Changes to a minibinder against an NRDE family protein

The target was an NRDE family protein from Bacillaceae.

Target sequence: MCLVNIAFQVVPEVPLVLAANRDEYYNRPTAPSHWWEDVPHILAGRDLLKGGTWLGVSKSGRICALTNYRDPSAFSGEKESRGHIVRSFLEGEMHARTFLEELDREKERYPGFNVIAGTREAMYSFSSKSDKPPYELPPGIHSVSNAFMNTPWPKTIKAKKKLAEWAANYEQADYSGLFALLADETRAPDEQLPQTGISLEWERILSPAFIKNKNNSYGTRSSTVILMKQDNSIDWIERTFETGIFEREQCISFTKS

Starting binder sequence: MKEFEKLLEEAKENGGFKEFIEEFKEEVMEHPLELSAEGFLSEFFEKLMKIVEANADEETFKKLKQVKYDYEDMLDEMLF

Predicted complex (target, then binder):
């Protein structure tokens, strides 16, 4: 997954707001979000090749999201799928801090990543590329793409501004502004692009919040909005895209157990 | 890649798709960044998928799909 935006303990009625885009090759076998048959307390999309996920919630109100950390120089070819990290947290009941501390000891099993895990009461953040331990996420507006949490990339700066505006003007049942910040196809100017060790053309392609790239068959395949409300209700709203074109929206709502 | 286009046409005419896929797999896995440029490899994979699906058995087509997914996973690790 390539972009995660969080409003944590900013909106009193909605202690946790998450808005995320998953970018992937258009033809990668993927199930849209559903309650899993083999692990029925997991609500998530599913990577049908590796069996894991990038973003999910449990019926008990646990949440986990993962982004790749972009590091082309660190390729080894023998790493495990990062999607199993999210699945493992959601399957079990281990406290997020303890889970991430154990993950930190095993981080070399995986390519570079950032992970956010917890509940609407407490969220924790960890990067496998940082020399710092897992930490509790403070209340506020946060954004992460394919570098460290809150790295000021053009798309993270824009998303944080838009999310802060949405939160300041919060109205019940109004999530359209959250999808609007995820739908921004505007590329950054060359002088504002990050330098992550990939080609300039790839930096341009990957700079928007919403990626639409027919030439490489790669782009945003889903946009997901999660609202964890103070009344224990959880809304999961997901839009899927077929080669960058809106296909469907699904809404799943439940009360955490 | 010009060499692989010629080899693909030979396989299409003569039915040597399994050998072609092994050689192609080795090349793309050895040089992932060099071959990721500007959509050429994505276009070539789509062409190759169509030709193999139409002209080779299901086992050979499944093998090619796995090569494509393994290559895309490698790029996902390196680029995304």
């Amino acid at each position: 997954m390539c972009l995660v935006n969080i409003a944590f303990q900013v909106v009193p009625e909605v202690p946790l707001v998450l808005a995320a885009n998953r970018d992937e090759y258009y033809n990668r076998p993927t199930a849209p979000s559903h309650w899993w048959e083999d692990v029925p307390h997991i609500l998530a999309g599913r990577d049908l090749l590796k069996g894991g996920t990038w973003l999910g919630v449990s019926k008990s109100g646990r949440i986990c999201a993962l982004t790749n950390y972009r590091d082309p120089s660190a390729f080894s070819g023998e790493k495990e799928s990062r999607g199993h990290i999210v699945r493992s947290f959601l399957e079990g009941e281990m406290h997020a801090r303890t889970f991430l501390e154990e993950l930190d000891r095993e981080k070399e099993r995986y390519p570079g990543f950032n992970v956010i895990a917890g509940t609407r009461e407490a969220m924790y953040s960890f990067s496998s590329k940082s020399d710092k331990p897992p930490y509790e996420l403070p209340p506020g507006i946060h954004s992460v793409s394919n570098a460290f949490m809150n790295t000021p990339w053009p798309k993270t700066i824009k998303a944080k501004k838009k999310l802060a505006e949405w939160a300041a003007n919060y109205e019940q049942a109004d999530y359209s502004g959250l999808f609007a910040l995820l739908a921004d196809e505007t590329r950054a100017p060359d002088e504002q692009l990050p330098q992550t060790g990939i080609s300039l053309e790839w930096e341009r392609i990957l700079s928007p919040a919403f990626i639409k790239n027919k030439n490489n068959s790669y782009g945003t395949r889903s946009s997901t909005v999660i609202l964890m409300k103070q009344d224990n209700s959880i809304d999961w709203i997901e839009r899927t895209f077929e080669t960058g074109i809106f296909e469907r929206e699904q809404c799943i709502s439940f009360t955490k157990s | 890649m010009k060499e692989f286009e010629k080899l693909l046409e030979e396989a299409k005419e003569n039915g040597g798709f399994k050998e072609f896929i092994e050689e192609f797999k080795e090349e793309v896995m050895e040089h992932p960044l060099e071959l990721s440029a500007e959509g050429f490899l994505s276009e070539f994979f789509e062409k190759l998928m169509k030709i193999v699906e139409a002209n080779a058995d299901e086992e050979t087509f499944k093998k090619l799909k796995q090569v494509k997914y393994d290559y895309e996973d490698m790029l996902d690790e390196m680029l995304f």

All structures and binding effects described here were computed, and none was measured in an experiment.

Round 1 changed F to D at binder position 80, and predicted binding was weaker. This terminal phenylalanine had nestled among target Y25, W202, L206 and Y218. The variant could not be placed reliably, but a carboxylate is probably a poor substitute in such aromatic, greasy surroundings.

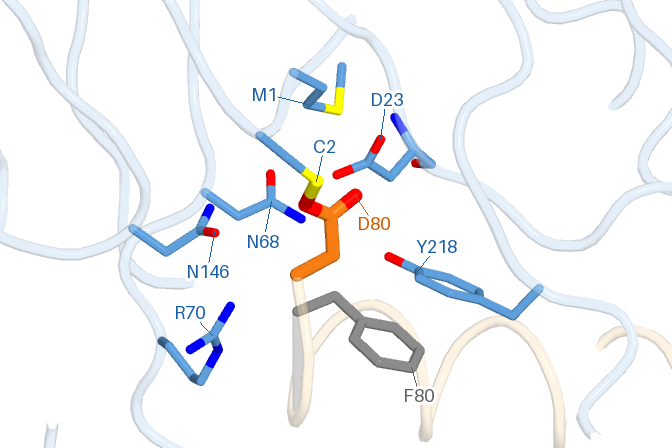
F to D at position 80 near target R70, N146 and Y218, with the old side chain gray, the new one orange and target residues blue. In every panel, a dashed line is a polar contact in that particular model; the text counts only contacts that most of the models share.

Round 2 combined Y to R at position 69 with E to Y at position 72, both in helix 5, and ranked worse. Binder Y69 had rested against target P29 and L49, and binder E72 against target Y25. With no dependable model of the new complex, the cause remained unclear.

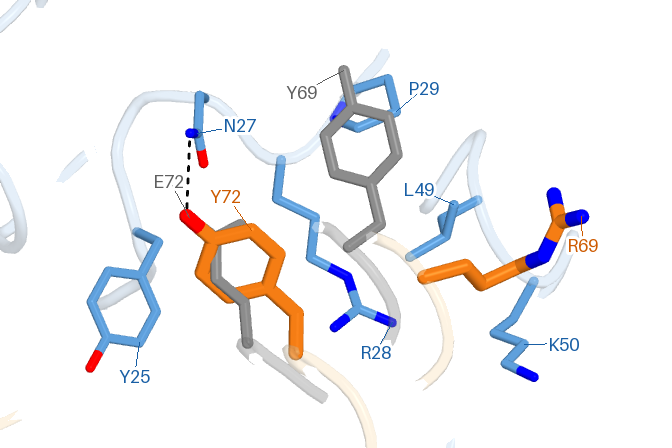
Y to R at position 69 and E to Y at position 72, with target Y25, P29 and L49.

Round 3 tried S to G at position 42, E to Q at position 77 and M to L at position 78. Predicted binding was about the same, so the starting design remained the template. Binder Q77 and L78 preserved their predecessors' contacts around target F75, while helix 4 lost hydrogen bonds to target S217 and N27.

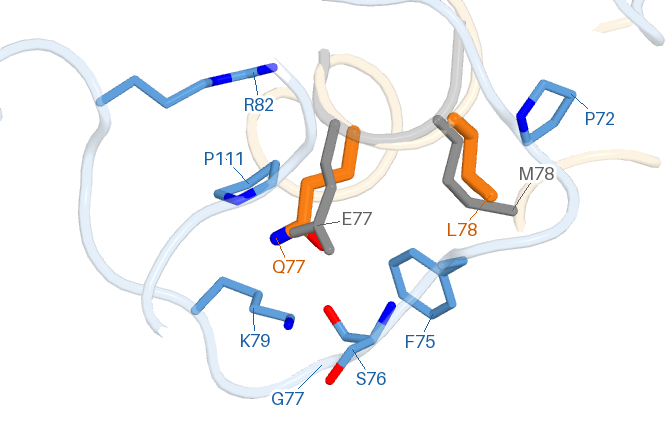
E to Q at position 77 and M to L at position 78, with target P72, F75 and P111.

In round 4, E to H at position 46 and M to Y at position 78 had a negative predicted effect. Binder E46 had hydrogen bonded to target N27, and binder M78 had lain against target P72 and F75. The variant's placement was too uncertain to say what replaced those contacts.

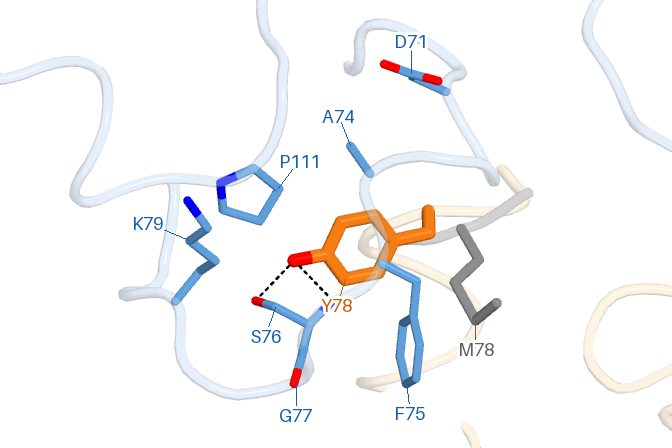
M to Y at position 78, with target A74, F75 and P111.

Round 5 changed S to Q at position 36, E to D at position 77 and L to K at position 79. The ranking hardly moved, and the template stayed. Binder D77 formed a salt bridge with target R82 while binder D76 lost its own, possibly an even trade. Binder Q36 met target W202, and the lysine still lay along target I198 and W202.

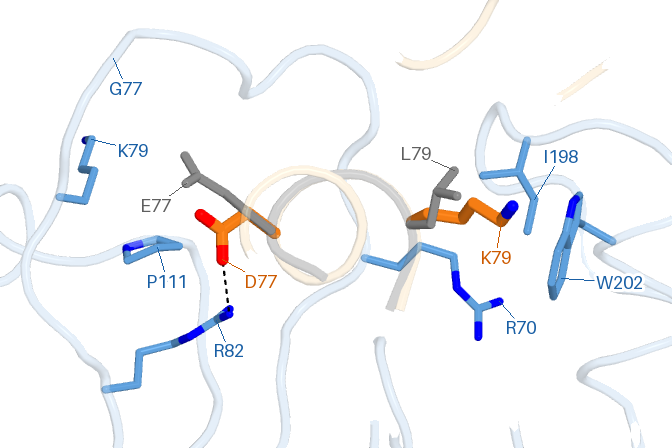
E to D at position 77 and L to K at position 79, with target R82, I198 and W202.

Round 6, S to Y at position 42, was predicted to strengthen binding and became the template. The helix 4 serine had hydrogen bonded to target S217, whereas the ring leaned against it. Elsewhere, binder L33 gained a backbone hydrogen bond to target W202, and binder L35 settled against target E201 and W202, so the benefit may have been partly indirect.

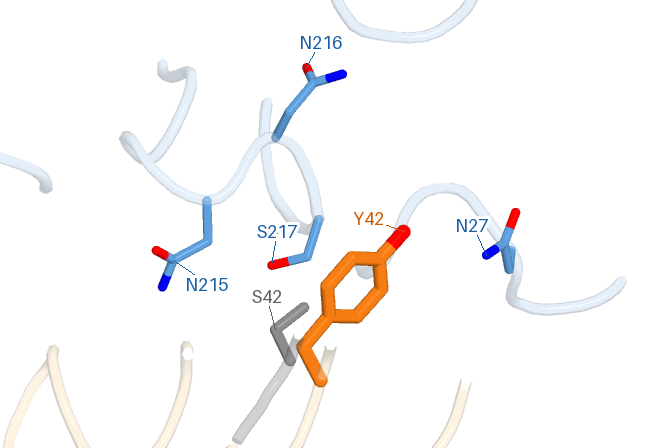
S to Y at position 42, with target N27, N216 and S217.

Round 7 changed L to M at position 75, M to L at position 78 and L to I at position 79. Predicted binding was stronger, and all three were kept. Binder M75 lay against target Y25, which leucine had only grazed, while the other two retained the old contacts. Flexible methionine suits aromatic surfaces, making it a plausible contributor, though it was not tested alone.

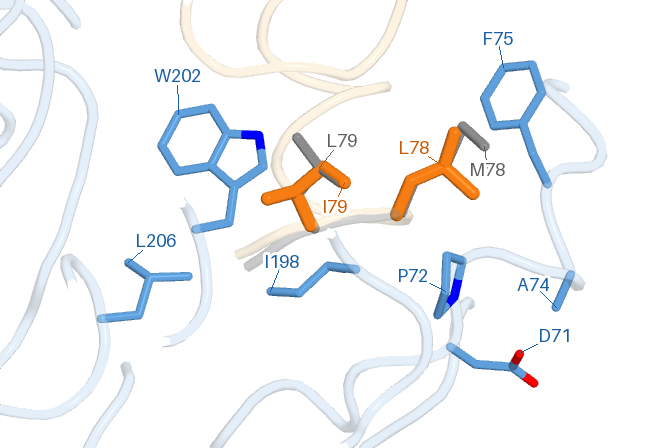
M to L at position 78 and L to I at position 79, with target P72, F75, I198 and W202.

Round 8 brought F to G at position 40, K to N at position 68 and E to Q at position 72. It ranked better and became the template. Binder N68 and Q72 both hydrogen bonded to target N27, and the glutamine also bonded to target R28 while staying against target Y25. Amides both donate and accept hydrogen bonds, which may suit this polar loop. Position 40 made no lasting contact either way, but glycine could have let the binder's loop adjust.

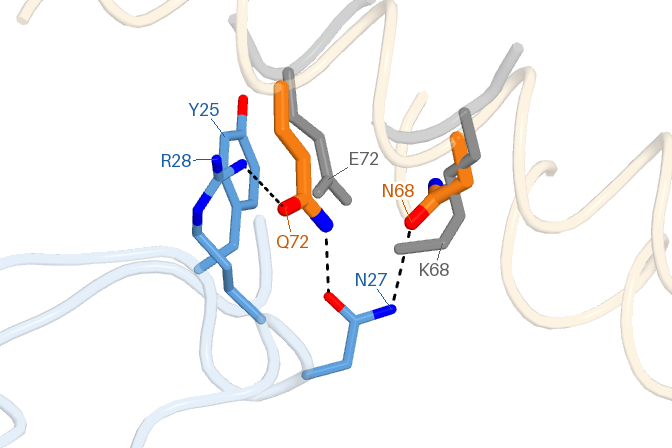
E to Q at position 72 and K to N at position 68, with target Y25, N27 and R28.

Round 9 changed Q to N at position 72, D to W at position 76 and L to Y at position 78, and predicted binding was much weaker. The shorter N72 no longer bonded to target R28. Tryptophan touched a broad patch but gave up the aspartate's side-chain bonds to target N68 and R82, and the tyrosine left target P72 for K79 and P111. The binder shifted, perhaps to accommodate the added bulk.

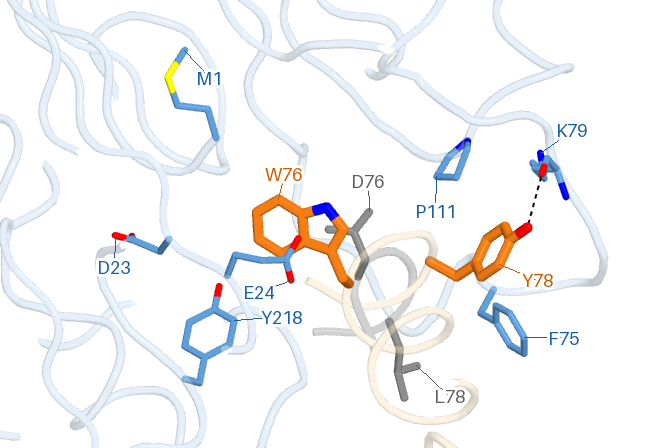
D to W at position 76 and L to Y at position 78, with target E24, F75, K79 and Y218.

Round 10 tried A to T at position 37, E to L at position 77 and I to L at position 79, with a negative predicted effect. Threonine reached target S199, and position 79 kept its partners. Binder L77 still touched target F75 and P111 but could not reproduce glutamate's hydrogen bonds to the backbone of target S76 and G77, a likely cost.

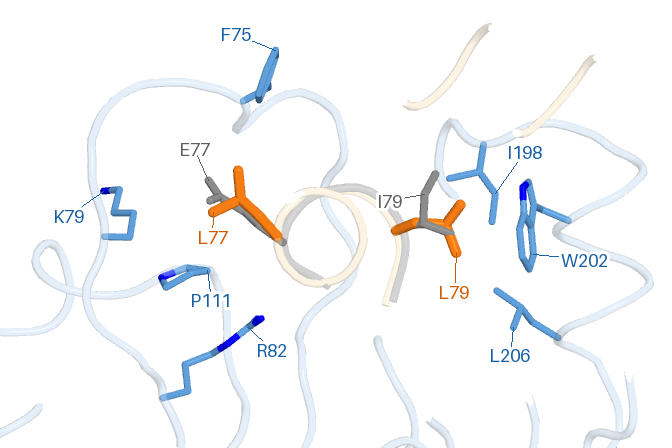
E to L at position 77 and I to L at position 79, with target F75, P111 and W202.

Round 11 combined S to Q at position 36, Q to F at position 72 and E to D at position 77, and ranked far worse. Position 36 lost its backbone hydrogen bond to target W202. Phenylalanine stayed against target Y25 without bonding to N27 or R28, and aspartate swapped the target backbone for R82. Since the changes at 36 and 77 had been tolerated in round 5, albeit on another template, suspicion fell mainly on position 72.

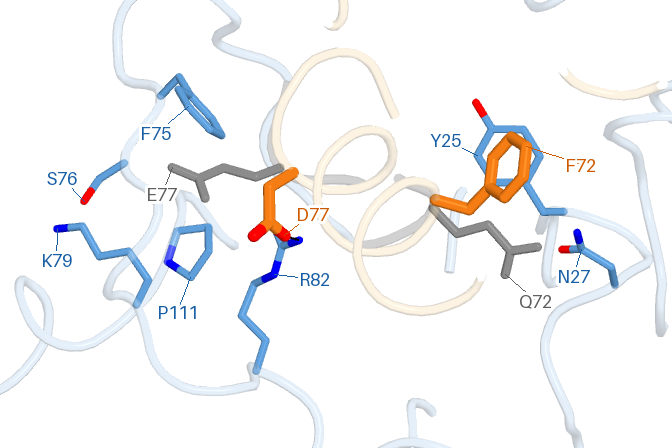
E to D at position 77 and Q to F at position 72, with target Y25, N27 and R82.

In round 12, Y to F at position 42, M to Q at position 74 and E to D at position 77 left predicted binding essentially unchanged and were not kept. Binder F42 retained tyrosine's neighbors without its hydrogen bond, and binder Q74 lost methionine's contact with target F75. Binder D77 again took over the target R82 salt bridge from binder D76.

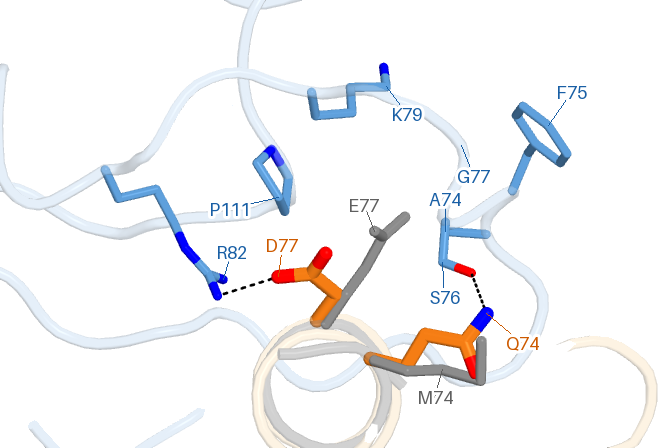
E to D at position 77 and M to Q at position 74, with target F75, S76 and R82.

Round 13 changed S to F at position 36, E to K at position 77 and L to S at position 78, and was predicted to weaken binding greatly. Phenylalanine touched target W202 but lost the backbone hydrogen bond to it. Lysine put a positive charge near target K79 and R82, and serine gave up leucine's contact with target P72. New hydrogen bonds to the target backbone apparently did not compensate.

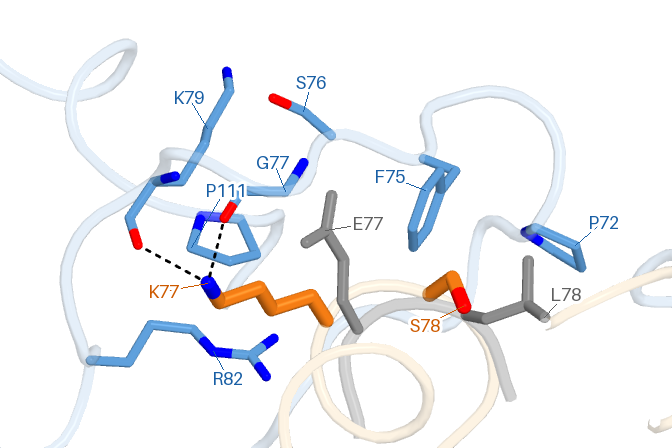
E to K at position 77 and L to S at position 78, with target P72, K79 and R82.

Round 14 changed only Q to I at position 72, and predicted binding was weaker. Isoleucine touched target Y25 and R28, but glutamine's hydrogen bonds disappeared, as did the one from binder N68 to target N27. This isolated change suggested that nonpolar contact alone was not enough here.

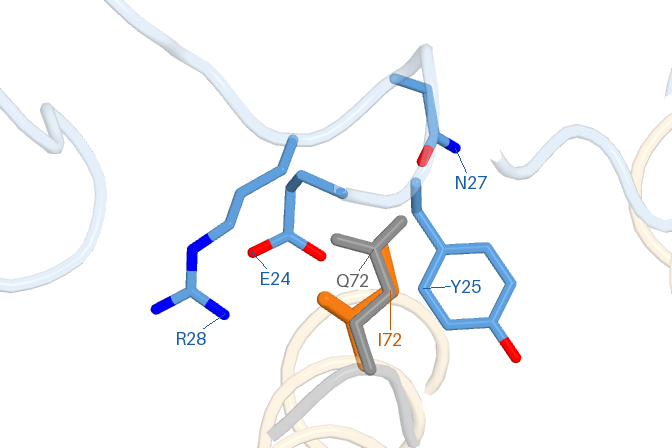
Q to I at position 72, with target Y25, N27 and R28.

Round 15 tried Y to N at position 42, E to L at position 77 and I to W at position 79. The predicted effect was strongly negative. Binder N42 kept only target N216 among tyrosine's partners, and binder L77 again lacked glutamate's hydrogen bonds. Tryptophan added target P72, but binder S36 and M75 lost contacts with target W202, possibly through crowding.

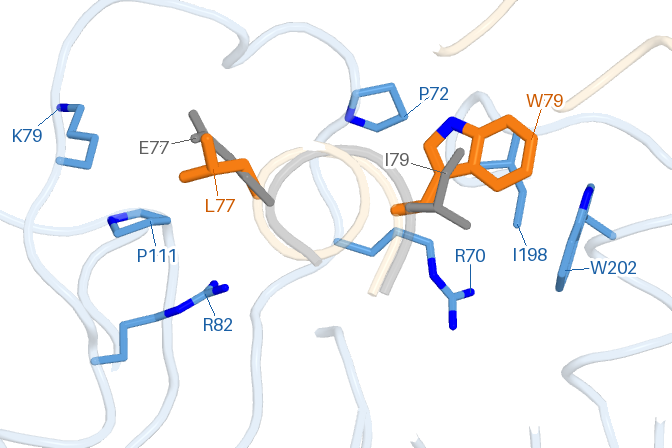
E to L at position 77 and I to W at position 79, with target P72, P111 and W202.

Round 16 paired Y to G at position 42 with M to I at position 49, ranked better and became the template. Glycine gave up the ring's contacts, and isoleucine only brushed target N27, where methionine had made no stable contact. However, binder E43 gained a hydrogen bond between its backbone and that of target N215, and binder Y71 met target Y25. Helix 4 may have sat closer, although glycine brought no net gain in round 3, so context or I49 probably mattered.

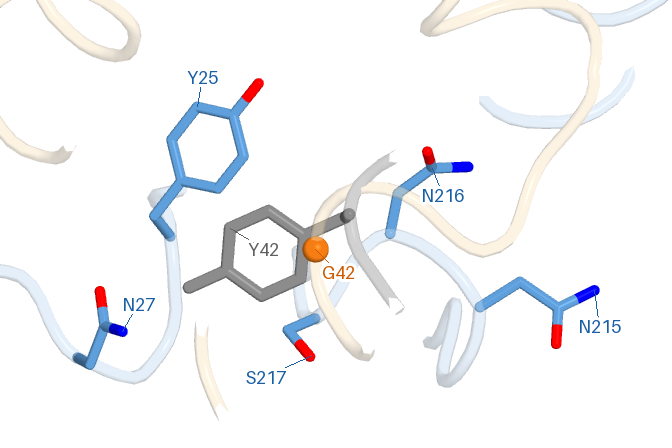
Y to G at position 42, with target Y25, N215, N216 and S217.

Round 17, E to Q at position 77, had a neutral predicted effect and was not kept. Glutamine retained the contacts with target F75 and P111 and the hydrogen bond to target S76, though not to G77. The negative charge therefore seemed dispensable.

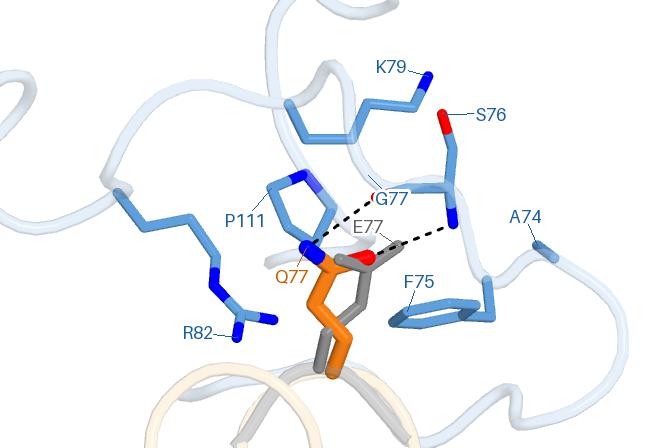
E to Q at position 77, with target F75, S76, G77 and P111.

The best design was the template from round 16, which ranked far better than the start and had a confidently predicted interface. It carried G40, G42, I49, N68, Q72, M75, L78 and I79.

Final binder sequence: MKEFEKLLEEAKENGGFKEFIEEFKEEVMEHPLELSAEGGLGEFFEKLIKIVEANADEETFKKLKQVNYDYQDMMDELIF

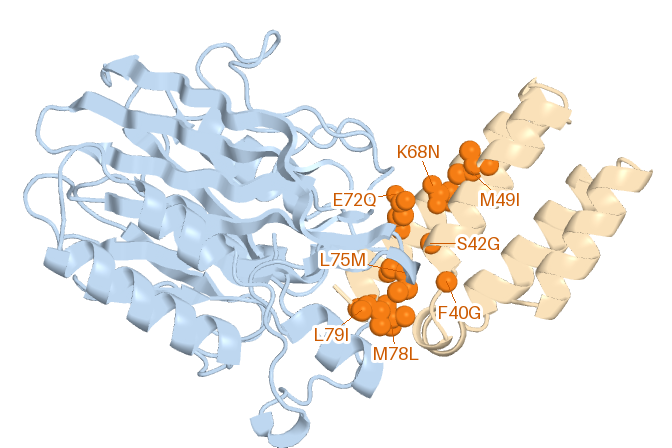
The whole final complex, with the target pale blue, the binder pale orange and side chains that differ from the start as orange spheres.

Against this target, the predictions favored an interface carried by helix 5 and the binder's tip. Its nonpolar side used aromatic F80 among target Y25, W202, L206 and Y218, supported by medium-sized hydrophobic residues at binder positions 75, 78 and 79 and tyrosines at 69 and 71. Its polar side used amides at 68 and 72 facing target N27, an acid at 73 for target R28 and K50, and a small acid at 76 for target R82. Position 77 suited glutamate or glutamine, with aspartate tolerated in some combinations, while position 42 could favor a ring or glycine depending on context.

The clearest things to avoid were aspartate at 80 and a nonpolar side chain at 72. Leucine or lysine at 77, tryptophan at 76 or 79, and tyrosine or serine at 78 also accompanied weaker predicted binding, though each was tried only alongside other changes.